The target is the SMI1/KNR4 family protein SUKH-1 from Eubacteriales.

Target sequence: MRSETIKLLKNLIDSTSSELNIHDYTGMTGLLSNDYRDFLNQYNGGEGNIGENTYLHLWNFEDIEELNDDYGSAEFLTDIILIGSDGGDAAYGINSKGKYIEVPFIGMDDDEVNVIAGDFDGFIEYLNNKQ

Starting nanobody, numbered sequentially along the chain: EVQLVESGGGTVQPGGSLRLSCEVSGTGVYIPRVGWDRQAPGKQRELVATIVGENPPVYADSVKGRFAISRDKDKNTVYLEMNNLKPEDTAVYYCDVRFKDLVTGEYYNSWGQGTQVTVSS

The predicted pose of the binder on its target:
Amino acid sequence: MRSETIKLLKNLIDSTSSELNIHDYTGMTGLLSNDYRDFLNQYNGGEGNIGENTYLHLWNFEDIEELNDDYGSAEFLTDIILIGSDGGDAAYGINSKGKYIEVPFIGMDDDEVNVIAGDFDGFIEYLNNKQ
Amino acid sequence: EVQLVESGGGTVQPGGSLRLSCEVSGTGVYIPRVGWDRQAPGKQRELVATIVGENPPVYADSVKGRFAISRDKDKNTVYLEMNNLKPEDTAVYYCDVRFKDLVTGEYYNSWGQGTQVTVSS
């Protein structure tokens, strides 16, 4: 994770109770990318502002599978795990290629998925520049 | 299983208001997601509002600022307050619920029979 990314995350990770942990990435959480697993093992989610225009809520590891089940995301999306939201209309997730995606909660469908970054650093950079 | 009973539909003039209700009944279930869909004649069914867990409500762009979804967990009832209604809001409105069977851990979806909302002068 780049130092610029860590600086952008300071507002989120100050709100988390994260501890260094090694999680078992089984079931649906097997879709989580290696760089996101590294993030979760160190900070375990968080929420706050990224840049001037974007709120980001990244769910704690222990909530991710349950929230995907609660949303029923697998009924709408193929091989995508949701990891959080903008606190409003947009969901964020990871596809089977380890790419970061954005999709609306309303009208959630594979056809509405937008691949927004190739890794976690790029994901945070995208959100920092989002209008 | 759960059962859903919608009410509160009707005919109103443009600019009017309606409040839809959906009573949800069932034993041994957790209900993590509630929502309202609508289907206008000749159109596909669309989700217009939803609440998942303790997260803030989410709305379709076409209804933001005019509709408010809420949930009373004590009465197991879901509401949709619809204000400043427009002719394009004319549709059958369906209560949409996702539930988890607490014995099996399995998730199921259920929706009601619908209630008609008609907005015409």

All structures and binding outcomes here are computed predictions, and none comes from an assay.

The first mutant carries V58E, in the binder's CDR2. Of the two, the starting design and this mutant, the better predicted binder is by far the starting design, which remains the incumbent. Val58 rests against target Phe105 and Ile106, whereas the glutamate mutant cannot be placed reliably on the target. A carboxylate probably suits this hydrophobic patch poorly.

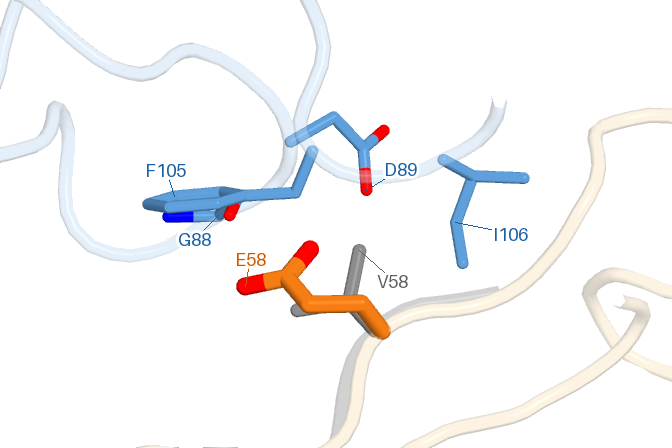
V58E, with the old side chain in gray, the new one in orange, and target Gly88, Asp89, Phe105 and Ile106 in blue. Throughout, dashed lines are the polar contacts of just the one model drawn; only those that persist from model to model count as bonds in the text.

At the same position, V58R appears in the model to impair binding severely. The arginine still touches target Phe105 and hydrogen-bonds to Tyr71 and the Gly88 backbone, but it gives up Ile106. These polar contacts seem a poor exchange for the compact fit of valine.

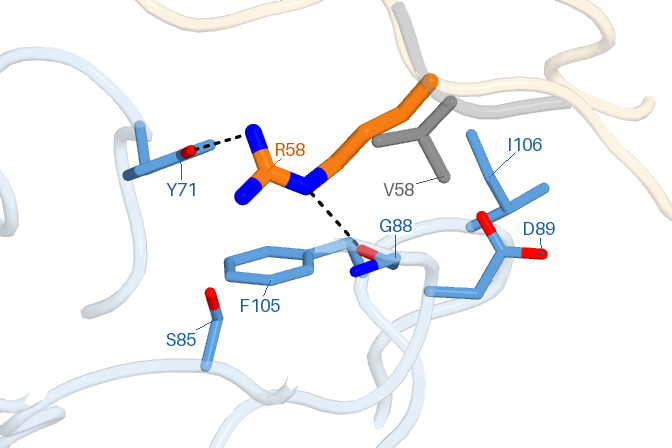
V58R among target Tyr71, Gly88, Phe105 and Ile106.

Predicted binding with Y30R, in CDR1, improves. Tyr30 only grazes target Asp70, while arginine forms salt bridges with Glu66 and Asp70 on an acidic helix. Charge pairing is a plausible reason, though removing the tyrosine may also help. This mutant becomes the incumbent.

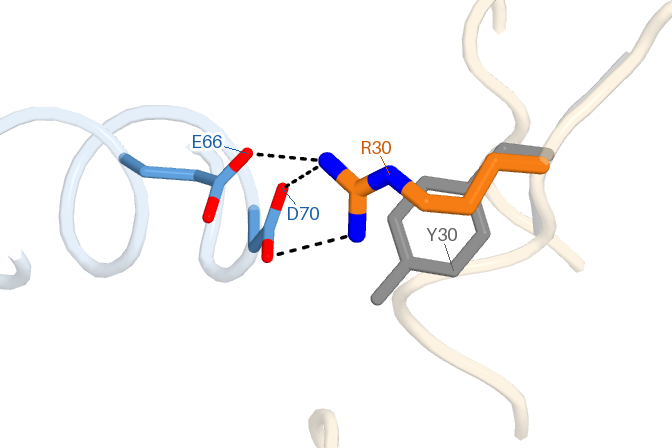
Y30R beside target Glu66 and Asp70.

After Y59P, in CDR2, the binder is expected to hold the target more loosely than the incumbent does. Neither residue makes much contact, but the surroundings shift: binder Val58 trades target Phe105 for Gly88 and Asp89, and binder Lys64 loses its salt bridge to Asp89. Proline may distort the backbone that positions these neighbors.

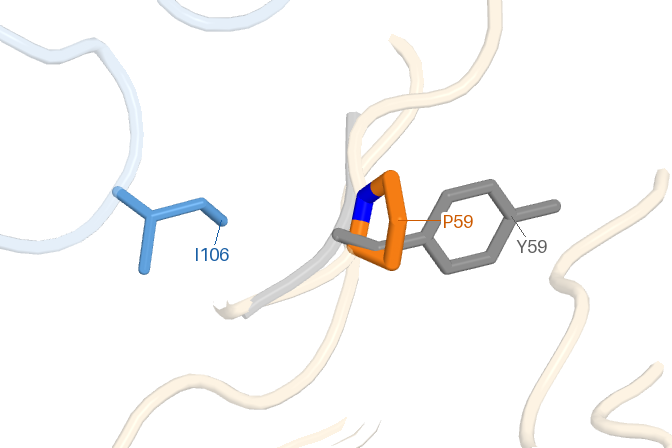
Y59P beside target Ile106.

Modelled binding under P56Y, also in CDR2, is greatly impaired. Pro56 just brushes target Gly87, and the tyrosine lies against target His57. That added contact does not explain the loss; the loop may need proline's rigidity or small size.

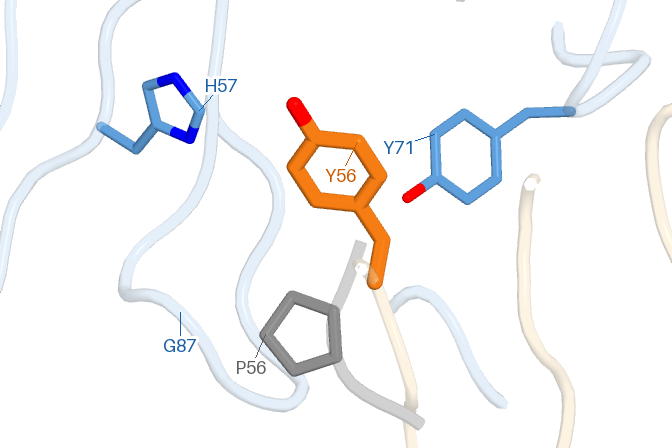
P56Y with target His57, Tyr71 and Gly87.

Between the incumbent and the CDR3 mutant Y107R, the prediction strongly favors the incumbent. Tyr107 lies across target Asp69 and Asp70 and hydrogen-bonds to Asp70. Arginine engages only Asp69, through packing and a salt bridge. Binder Arg98 also loses its hydrogen bond to the target's Asp70 backbone, and binder Asn109 its bond to Glu75. New contacts from binder Arg33, Val58 and Tyr59 do not compensate, suggesting that the ring helps seat CDR3 in a way that charge cannot.

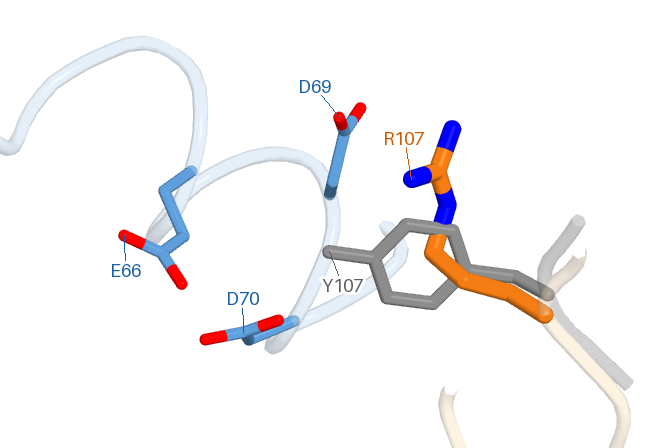
Y107R with target Glu66, Asp69 and Asp70.

The CDR2 replacement N55M is predicted to improve binding. Asn55 hydrogen-bonds to target Tyr71, whereas methionine settles against His57 on a target strand and Leu67 on a helix. The longer, flexible side chain may fill this space better. N55M joins Y30R in the incumbent.

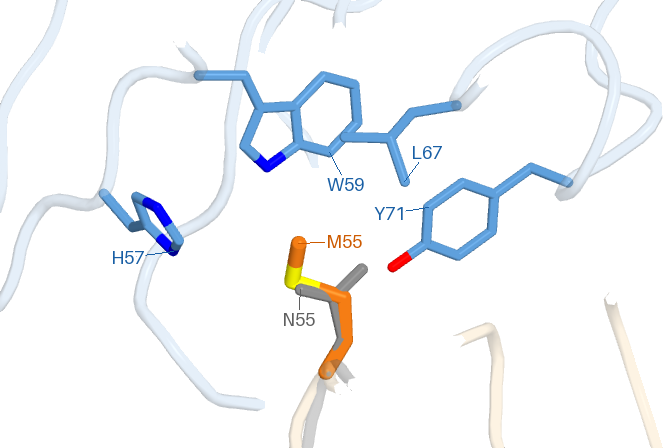
N55M among target His57, Trp59, Leu67 and Tyr71.

Computed binding with R30D roughly holds. The salt bridges to target Glu66 and Asp70 disappear, and aspartate finds no lasting contact. Tolerance of a reversed charge weakens the salt-bridge explanation for Y30R, whose gain may owe more to losing tyrosine. The incumbent keeps Arg30.

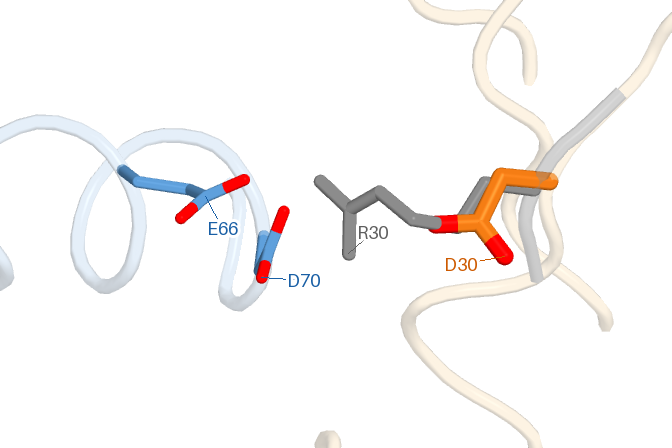
R30D beside target Glu66 and Asp70.

After M55E, the binder is predicted to grip the target about as tightly as the incumbent does. Glutamate exchanges the contacts with target His57 and Leu67 for a hydrogen bond to Trp59 and packing against Tyr71. Both methionine and glutamate are longer and more flexible than asparagine, so reach may matter more than hydrophobicity. Met55 stays.

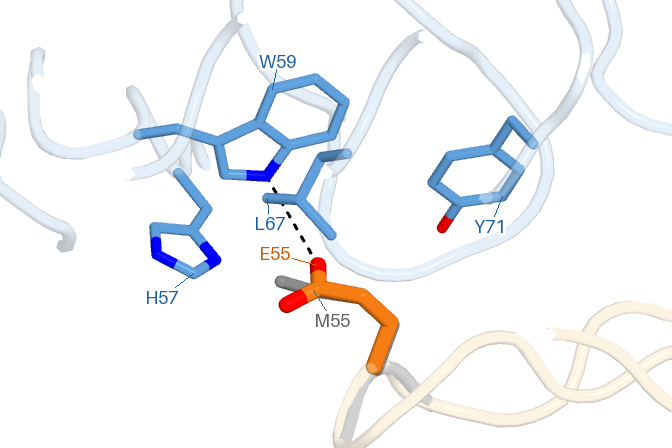
M55E among target His57, Trp59, Leu67 and Tyr71.

Predicted binding under Y59M is essentially preserved. Tyrosine skims target Asp89 and Ile106, and methionine skims only Ile106. The ring therefore looks dispensable, which supports a backbone explanation for the proline result. The incumbent retains Tyr59.

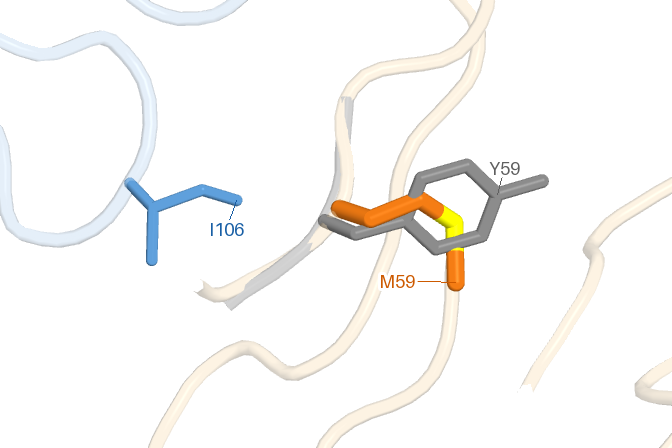
Y59M beside target Ile106.

Of the incumbent and the CDR2 mutant V52I, the better modelled binder is the incumbent. Val52 fits against target Asp70 and Tyr71, but isoleucine keeps only Tyr71. Binder Arg33 gains packing on that tyrosine, while binder Met55 leaves target His57 and Leu67 for Phe105. Even one extra carbon seems enough to rearrange this snug region.

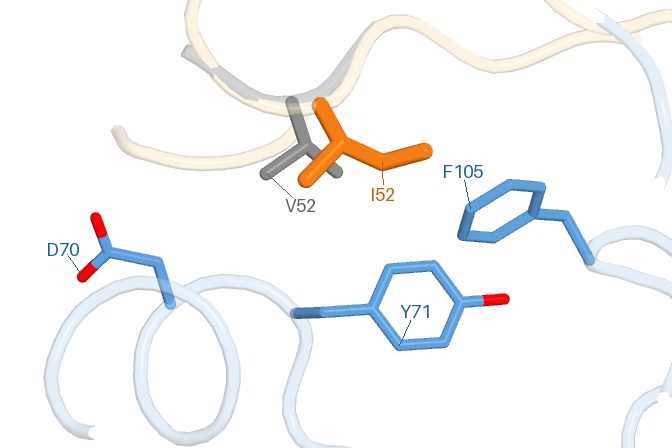
V52I with target Asp70, Tyr71 and Phe105.

R98K, in CDR3, appears to impair computed binding sharply. Arg98 hydrogen-bonds to the backbone of target Asp69 and Asp70 and forms a salt bridge with Glu75. Lysine retains the Asp69 and Glu75 interactions but misses Asp70, and binder Asn109 lets go of Glu75. In CDR2, Met55 trades target Leu67 for Tyr71, and Val58 and Tyr59 pick up target Asp89. Since charge is conserved, the likely requirement is arginine's broad guanidinium group, which can span several acceptors.

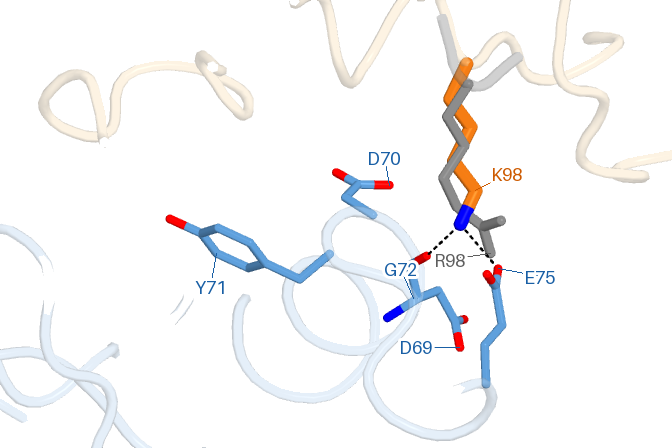
R98K with target Asp69, Asp70 and Glu75.

Predicted binding with R33N, in CDR1, worsens greatly. Arg33 donates a hydrogen bond to the backbone of target Tyr71, and with asparagine no dependable bound arrangement emerges. The shorter, neutral side chain probably cannot reach that carbonyl, and it offers no charge to complement the acidic surroundings.

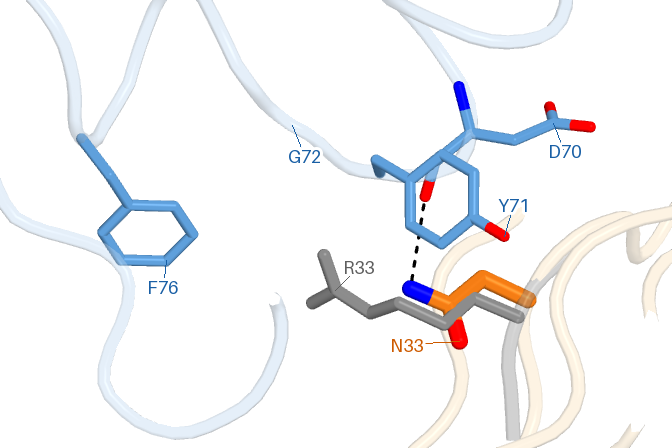
R33N with target Asp70, Tyr71, Gly72 and Phe76.

After R98G, the binder is expected to hold the target far more loosely than the incumbent does. Glycine has no side chain to reach target Glu75 or the backbone of Asp69 and Asp70, and the mutant's placement is uncertain. Together with the lysine result, this points to Arg98 as an anchor.

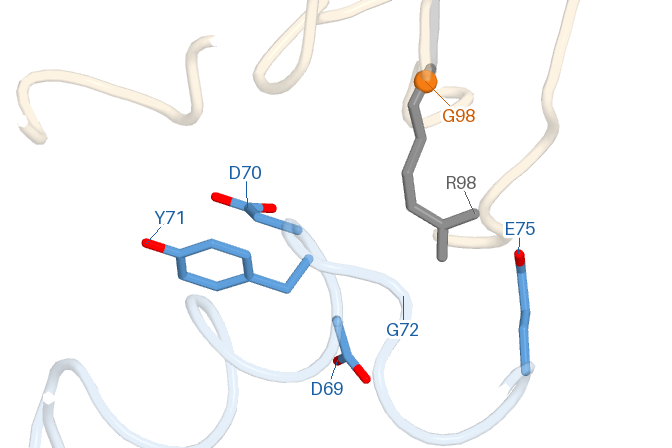
The R98G mutant laid onto the incumbent's pose, with target Asp69, Asp70 and Glu75.

Modelled binding under M55W is severely impaired. Tryptophan keeps methionine's contacts with target His57 and Leu67 and adds Trp59, so the contacts alone do not account for the drop. A bulky, rigid ring may be hard to accommodate where methionine and glutamate can bend to fit.

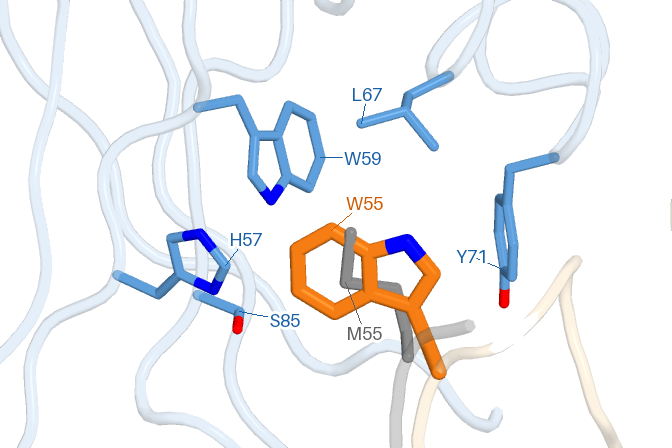
M55W among target His57, Trp59, Leu67, Tyr71 and Ser85.

The best design overall carries Y30R and N55M. It is predicted to bind far better than the starting nanobody, and its interface is modelled with confidence.

Final sequence: EVQLVESGGGTVQPGGSLRLSCEVSGTGVRIPRVGWDRQAPGKQRELVATIVGEMPPVYADSVKGRFAISRDKDKNTVYLEMNNLKPEDTAVYYCDVRFKDLVTGEYYNSWGQGTQVTVSS

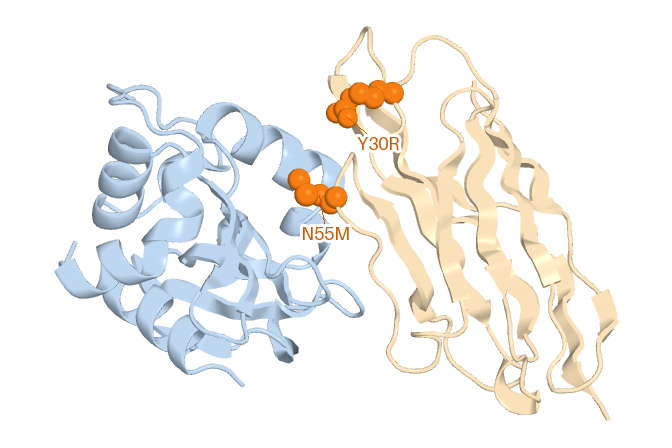
The final complex, with the target in pale blue, the binder in pale orange, and the side chains from Y30R and N55M as orange spheres.

The predictions favor a binder that meets the target's acidic stretch from Asp69 to Glu75 with specific shapes and hydrogen bonds. That means arginine at binder positions 33 and 98 to reach backbone carbonyls, with Arg98 also pairing with Glu75, and tyrosine at 107 to lie over Asp69 and Asp70. In CDR2 they favor compact valines, at 52 against target Asp70 and Tyr71 and at 58 against target Phe105 and Ile106. They also favor proline at 56 and a long, flexible side chain such as methionine or glutamate at 55. Binder position 30 accepts arginine or aspartate, and 59 accepts tyrosine or methionine.

The same predictions argue against either charge at binder position 58, extra bulk at 52, tryptophan at 55, tyrosine at 56 and proline at 59. They also disfavor shortening Arg33 or Arg98, or exchanging Tyr107 for arginine. On this target, an added contact or a complementary charge is not by itself a sign of tighter predicted binding.